Mutating an antibody Fv against the RNA-binding domain of ribonuclease 3

The target was the double-stranded RNA-binding (DRBM) domain of ribonuclease 3 from Lactococcus lactis subsp. lactis.

Target sequence: DYKTELQEVLQIGGETTISYKILKEEGPAHDRSFVAAVFNNGKELGRGLGKSKKVAEQKAAENAIKGQNH

The site centered on a helix spanning T4 to G13, where acidic E5 and E8 lay beside hydrophobic V9, L10 and I12. It extended to G14 and E15 in the next loop, L45 on a strand, and A64 and I65 on another helix.

Starting antibody Fv: VH: QLQLQESGPGLVKPSETLTLTCTVSGGPLLLVTYAWVWIRQPPGKGLEWIGHIYFSLTANYNPSLKSRVTVSVDTSKNQFSLKLNSVAATDTALYYCARLFLGRSVAAFDIWGQGTLVTVSS VL: QSALTQPASVSGSPGQSITISCTGTSSDIGSYKYLSWYQQHPGKAPELMIYKVSERPSGVSDRFSGSKSGNTASLTISGLQAEDEADYYCSSATGSGTFVFGGGTKLTVL

A model of the two together, with the target as the first chain:
């Protein structure tokens, strides 16, 4: 679970403020995609795309950990 | 592959400031999974964690040294640095820079520099 | 003063197994899996041998194994060889985002 891993990584570093936001929804109603971003103390760490808000957030966390862009 | 190299003066006078620099080659500094660390070892003694700095430029320090120590990053040179104020003979040690790897239940110093000896003497 | 207690020395003969202990508190080893072991030969930098209590980095012999029980972690070296003679340090993260090392153990191979 990448959200859990990111939380652990940031907590070891002494960081305490992690938040996720859905930046936008795209596509037709029956095939909607979500873009999520994860922030640490207001600074964006990564973004993810997914078919649900939960999947998009997990992808954002994964991309933050791996240092990947979309 | 990733390599770390310490640089700085070998001799520092008491009450002055010690500045050491670690040059990182073979990879970037600012990744969420890495922190950059200073560890020292007085002659004939054990290892002491001094402090480390994260990608966010937030740093944590050994409470015993916190009032005198600063760690910083220069991304343009791919370097991080240690500044230790008001040195005394007890600060004589071999100083290492290292990488702290962070992951799921992981926190370990996986890559080390060769170390640089700093002697505090008149 | 070290927050993690290790024996000052341990010895063994070639081919034997030995164990080095590292005792901390419920605030470090007892609560977290951020326990690691380092080998340091004279004149050399430390090298990571075990992380996450029991995991070996690539390139480290399977003769080295780690475990923990309660507030005590253990490094076991099987099939002891002359080149294993070195100083060994344990390290752990704390709950406050800091790190501590054990005082070190000198392993002598007789």
């Amino acid at each position: 679970d990448y959200k859990t891993e990111l939380q652990e990584v940031l907590q070891i570093g002494g960081e305490t403020t992690i938040s996720y936001k859905i930046l936008k929804e795209e596509g037709p109603a029956h095939d909607r995609s979500f873009v999520a971003a994860v922030f640490n103390n207001g600074k964006e760490l990564g973004r993810g795309l997914g078919k649900s808000k939960k999947v998009a957030e997990q992808k954002a966390a994964e991309n933050a950990i791996k240092g990947q862009n979309h | 592959q990733l390599q770390l190299q310490e640089s700085g003066p070998g001799l520092v006078k008491p009450s002055e400031t010690l500045t050491l620099t670690c040059t990182v080659s073979g990879g970037p500094l600012l990744l969420v999974t890495y922190a950059w660390v200073w560890i020292r070892q007085p002659p004939g003694k054990g290892l002491e964690w001094i402090g480390h700095i994260y990608f966010s430029l937030t740093a944590n320090y050994n409470p015993s040294l916190k009032s005198r120590v600063t760690v910083s990053v220069d991304t343009s040179k791919n370097q991080f640095s240690l500044k230790l104020n008001s040195v005394a003979a007890t600060d004589t040690a071999l100083y290492y820079c290292a990488r702290l790897f962070l992951g799921r239940s992981v926190a370990a110093f996986d890559i080390w520099g060769q170390g640089t000896l700093v002697t505090v003497s008149s | 003063q070290s927050a993690l207690t290790q024996p000052a020395s341990v010895s063994g003969s070639p081919g034997q197994s030995i164990t080095i202990s590292c005792t901390g508190t419920s605030s470090d080893i007892g609560s977290y899996k951020y326990l690691s072991w380092y080998q340091q030969h004279p004149g050399k930098a430390p090298e990571l041998m075990i992380y996450k209590v029991s995991e070996r980095p690539s390139g480290v012999s399977d003769r080295f194994s780690g475990s923990k029980s309660g507030n005590t972690a253990s490094l076991t070296i099987s099939g002891l060889q002359a080149e294993d003679e070195a100083d060994y340090y344990c390290s752990s993260a704390t709950g406050s985002g800091t790190f501590v090392f054990g005082g070190g153990t000198k392993l002598t191979v007789l």

Binder residues carry H: for the heavy chain or L: for the light chain, and target residues have no prefix. Numbering is sequential along each chain. Every structure and binding outcome here was computed, and none was measured.

The first variant made two mutations in the starting design, H:T33R in CDR-H1 and L:G97R in CDR-L3. H:T33 had rested against I65, while L:G97 had only grazed I12. In this binder, the pair was predicted to boost binding. H:R33 formed a salt bridge with E5, and L:R97 lay against I12 and G14. Either charge pairing or the added contact surface could have helped. This variant became the parent, the best design so far, on which further mutations were built and judged.

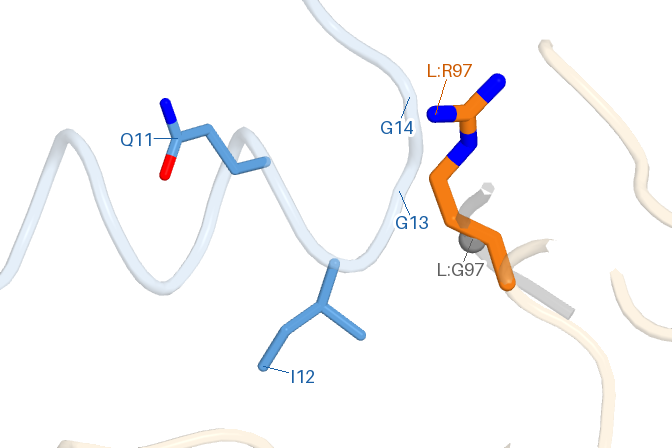
L:G97R is shown near Q11, I12 and G14, with the old residue in gray, the new side chain in orange and target residues in blue. Each close-up shows one of several predicted models, with close polar atoms joined by dashes; the description keeps to bonds found in a majority of the models.

The next variant combined H:L102V and H:R104S in CDR-H3, where the leucine had touched V9 and I12 and the arginine had touched E5. In the modelled complex, this was an affinity-reducing change. H:V102 still reached V9 and I12, and H:S104 hydrogen-bonded to E8. The shorter side chains may have covered the helix less fully, though their effects could not be separated.

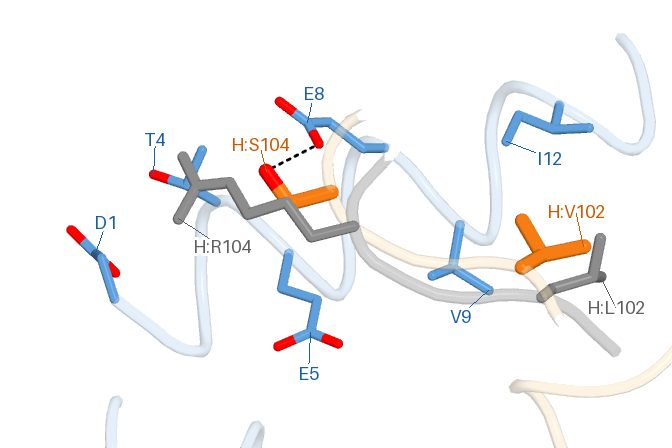
H:L102V and H:R104S are shown with E5, E8, V9 and I12.

In CDR-H2, H:N60F replaced an asparagine that had only brushed I12 and G13. Against the target, the variant was predicted to perform on par with the parent. The ring settled on G13, but H:T58 lost its hydrogen bond to E15 and H:R104 its contact with E5. Gains and losses may have cancelled, and the mutation was not kept.

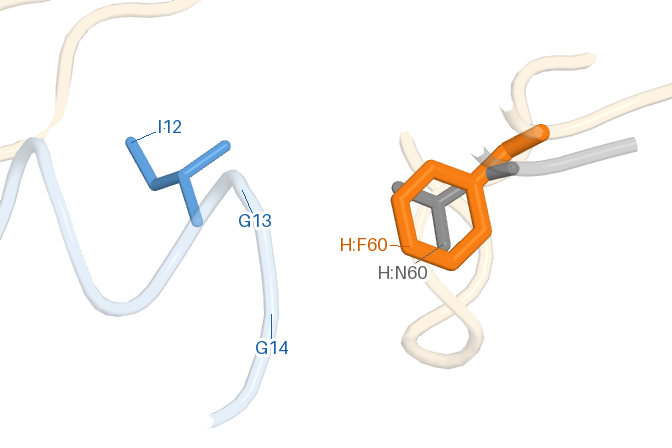
H:N60F is shown beside I12, G13 and G14.

H:G103D and H:R104E changed a glycine lying lightly against E5 and V9 and the arginine that touched E5. The resulting design was computed to be a far looser binder than the parent. It could not be placed reliably on the target, so its contacts were unknown. Repulsion between the new carboxylates and E5 and E8 was a plausible cause, as was crowding where the glycine had been.

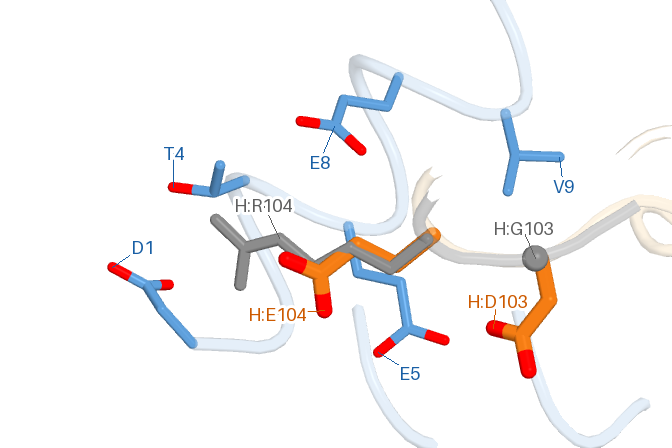
H:G103D and H:R104E are shown with E5, E8 and V9.

H:R104I changed the same arginine, next to E5, on its own. Predicted binding moved neither up nor down relative to the parent, which was retained. The isoleucine kept the contact with E5, and H:R33 gained one with I65. A positive charge at H:104 thus seemed dispensable in this parent, with a hydrocarbon side chain serving about as well.

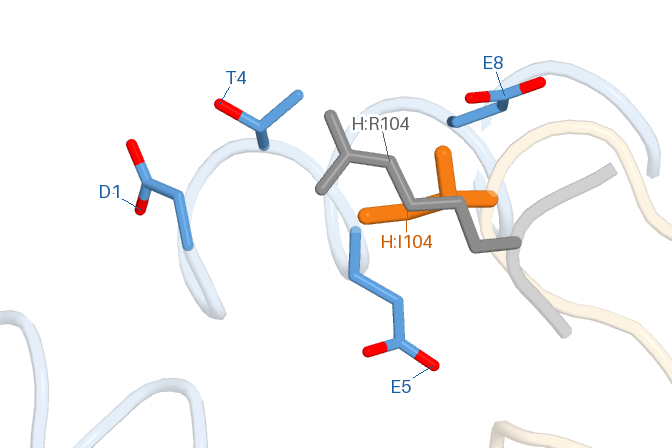
H:R104I is shown near D1, T4, E5 and E8.

H:G103H came together with H:S105I. The glycine had skimmed E5 and V9, and the backbone of H:S105 had hydrogen-bonded to E8. In this binder, the mutations sharply reduced predicted binding. No dependable binding pose emerged. Two bulky side chains may have kept CDR-H3 from approaching the helix, although either could have been responsible.

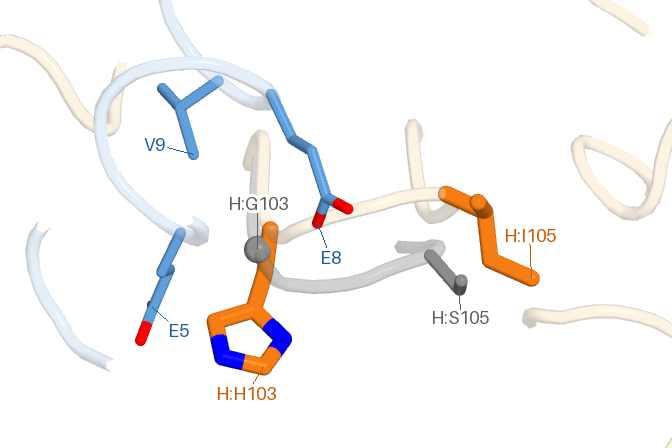
H:G103H and H:S105I are shown with E5, E8 and V9.

H:P28S altered a CDR-H1 proline that had no lasting contact with the target. For the modelled complex, it was an affinity-enhancing change, and the variant became the parent. The serine made no lasting contact either, but CDR-H2 engaged differently. H:H52 gained a hydrogen bond to the G13 backbone, while H:Y54 left I12 to bond with the V9 backbone and lean on L10. Proline restricts the backbone, so removing it may have let the neighboring loops settle more favorably.

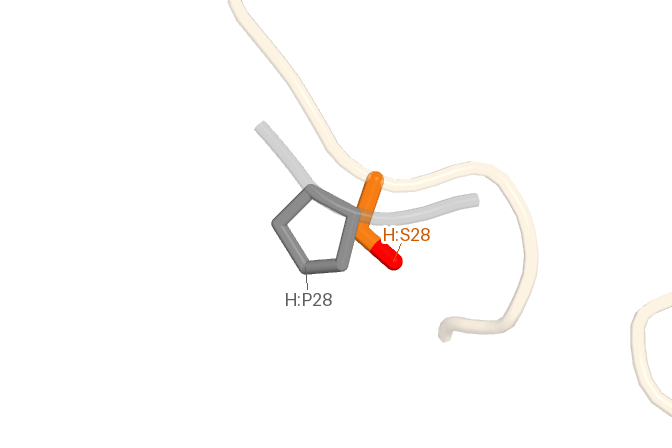
H:P28S is shown with no target residue close enough to be drawn.

On this parent, H:V32W was paired with H:S105F. The CDR-H1 valine had sat against A64, and the serine had bonded to E8 through both backbone and side chain. The variant performed far worse than the parent in the prediction. Its position on the target was too uncertain to assign contacts. Large aromatic rings probably needed more room than one or both sites offered.

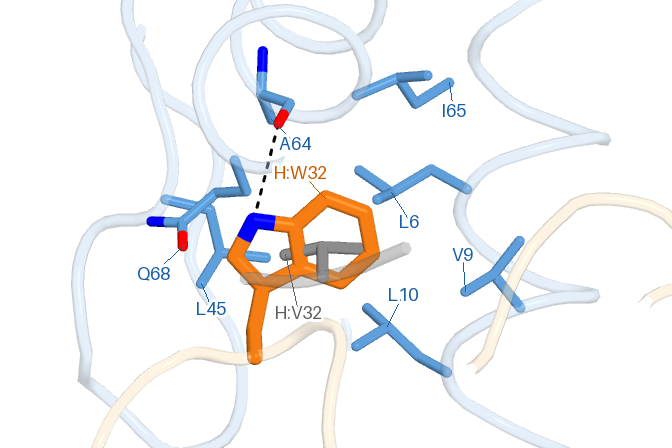
H:V32W is shown among L6, V9, L10, L45, A64 and I65.

H:S56L and H:G103A replaced a CDR-H2 serine that had hydrogen-bonded to E15 and the glycine near E5 and V9. The result was expected to bind more loosely than the parent. H:L56 touched K43 instead of E15, while H:A103 remained a marginal contact. H:Y54 lost its hold on V9 and E15, and H:F55 lost L10. Leucine has no hydroxyl to offer a carboxylate, which may have unsettled CDR-H2, though the alanine could also have contributed.

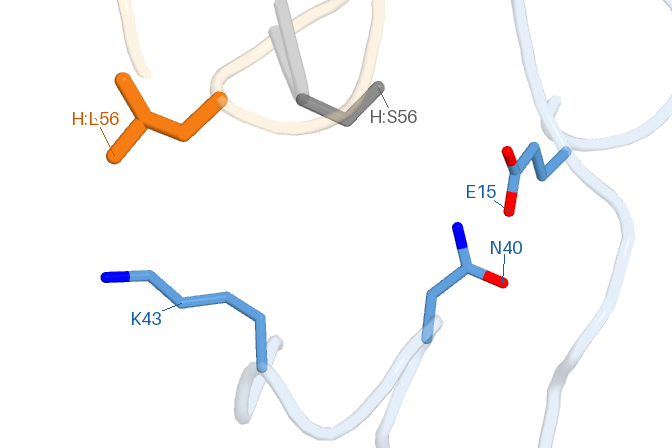
H:S56L is shown with E15, N40 and K43.

H:N60F was then tried in the parent carrying H:S28, where the asparagine had lightly touched G13 and G14. Computed binding moved downward. The ring again lay on G13, but H:H52 lost its bond there, and H:Y54 returned from V9 and L10 to I12. The mutation apparently undid the arrangement that had arrived with H:P28S. That would explain why it had been neutral earlier, when there was no such arrangement to lose.

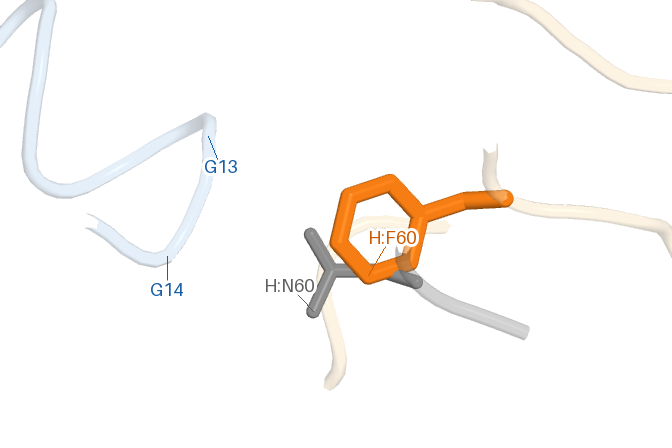
H:N60F is shown beside G13 and G14.

H:T58V and H:S105G each removed a hydroxyl that had bonded to a glutamate, E15 and E8 respectively. Together they greatly reduced predicted binding. Both new residues made only faint contact, and H:H52 and H:Y54 again lost their bonds to G13 and V9. Weaker polar anchoring at both ends of the site was a likely cause. The H:T58 bond alone seemed an insufficient explanation, since the first H:N60F variant had lost it at no net cost.

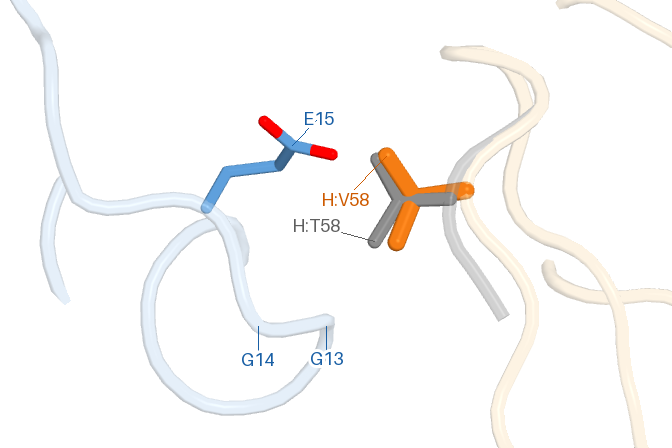
H:T58V is shown near G13, G14 and E15.

Another variant joined H:T58R with L:R97S. The threonine had bonded to E15, while the light-chain arginine had bonded to the Q11 backbone and rested on Q11 and G14. In the complex, this was predicted to be an affinity-enhancing change, and both mutations passed into the parent. H:R58 lay along E15 and formed a salt bridge with it, and L:S97 kept the Q11 bond with a much smaller side chain. The new charge pair offered a natural explanation, but neither mutation was tested alone.

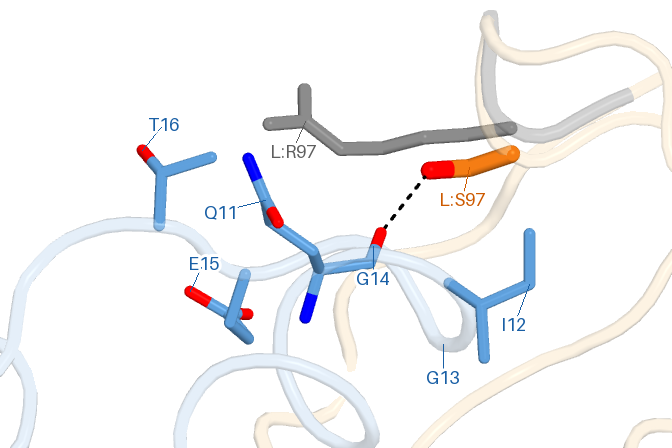
L:R97S is shown with the target stretch from Q11 to T16.

H:V32I and L:S97R enlarged a valine that had touched A64 and I65 and a serine that had bonded to Q11. Against the target, the variant was computed to perform far worse than the parent. H:I32 reached L6, L45 and A64 but left I65, and L:R97 kept the Q11 bond while touching I12 and G14. H:H52 lost its G13 bond, and H:Y54 shifted back to I12. Added bulk at both places may have changed how the Fv sat on the helix.

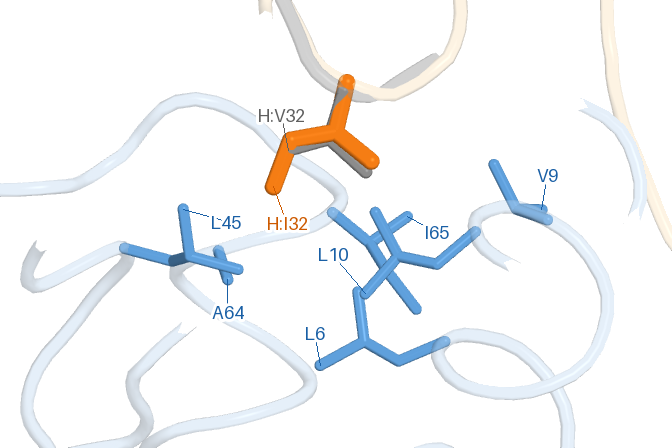
H:V32I is shown among L6, L45, A64 and I65.

H:V32I was also combined with H:F55Y. The valine had contacted A64 and I65, and the CDR-H2 phenylalanine had covered L10 and L45. The resulting design was modelled as a looser binder than the parent. H:I32 again traded I65 for L6 and L45, while H:Y55 preserved the ring contacts and added a hydrogen bond to N40. That bond may have been too little to offset a poorer fit at H:32 or the cost of taking a hydroxyl out of water.

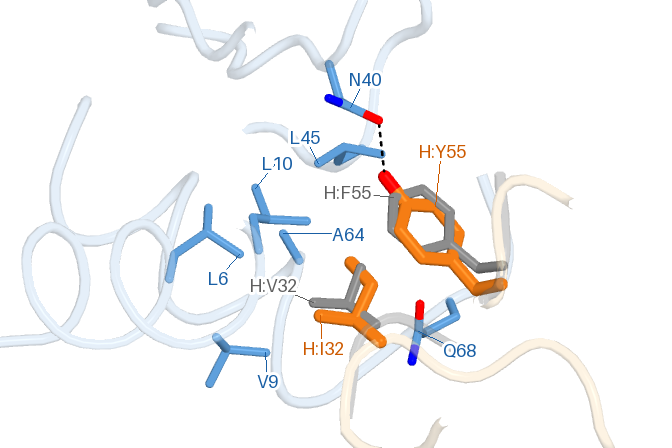
H:V32I and H:F55Y are shown with L6, L10, N40, L45 and A64.

H:V32I was next paired with H:N60F, changing the valine on A64 and I65 and the asparagine at the edge of G13 and G14. Relative to the parent, predicted binding moved downward. H:I32 made the same contacts as before, and H:F60 lay on both glycines. H:S56 no longer pressed against E15, and L:Y34 lost a hydrogen bond to E8. Every variant containing H:V32I had fallen behind, which cast suspicion on the isoleucine without isolating it.

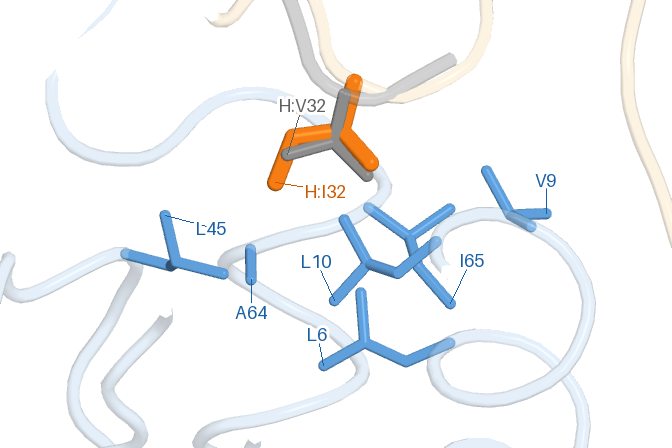
H:V32I is shown near L6, V9, L10, L45, A64 and I65.

The best design overall carried H:P28S, H:T33R, H:T58R and L:G97S, the last reached by way of arginine. It was predicted to bind far better than the starting Fv, with moderate confidence in the modelled interface.

Final design: VH: QLQLQESGPGLVKPSETLTLTCTVSGGSLLLVRYAWVWIRQPPGKGLEWIGHIYFSLRANYNPSLKSRVTVSVDTSKNQFSLKLNSVAATDTALYYCARLFLGRSVAAFDIWGQGTLVTVSS VL: QSALTQPASVSGSPGQSITISCTGTSSDIGSYKYLSWYQQHPGKAPELMIYKVSERPSGVSDRFSGSKSGNTASLTISGLQAEDEADYYCSSATGSSTFVFGGGTKLTVL

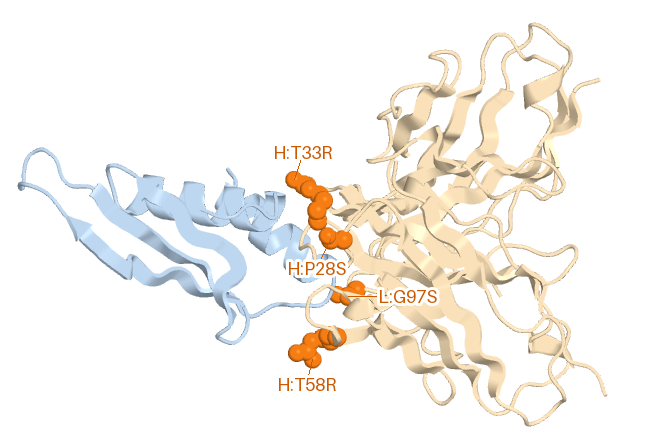
The whole final complex is shown with the target in pale blue, the binder in pale orange and the side chains that differ from the start as orange spheres.

Taken together, the predictions favored a hydrophobic center ringed by partners for the target's glutamates. In the center, H:L102 covered V9 and I12, L:Y34 and L:A93 also met I12, H:F55 covered L10 and L45, and a compact valine at H:32 fitted against A64 and I65. Around them, arginines at H:33 and H:58 paired with E5 and E15, and serines at H:56, H:105 and L:97 bonded to E15, E8 and the Q11 backbone. H:R104 ended up paired with E8, although isoleucine had been tolerated there earlier. Serine at H:28 appeared to help H:H52 and H:Y54 bond to the backbone of G13 and V9.

The predictions disfavored phenylalanine at H:60 once those backbone bonds were present. They also went against variants that put acids in CDR-H3, enlarged H:V32 or H:G103, shortened H:L102, or replaced H:S56 or H:S105, though these warnings rested on paired mutations and were less certain for any single position.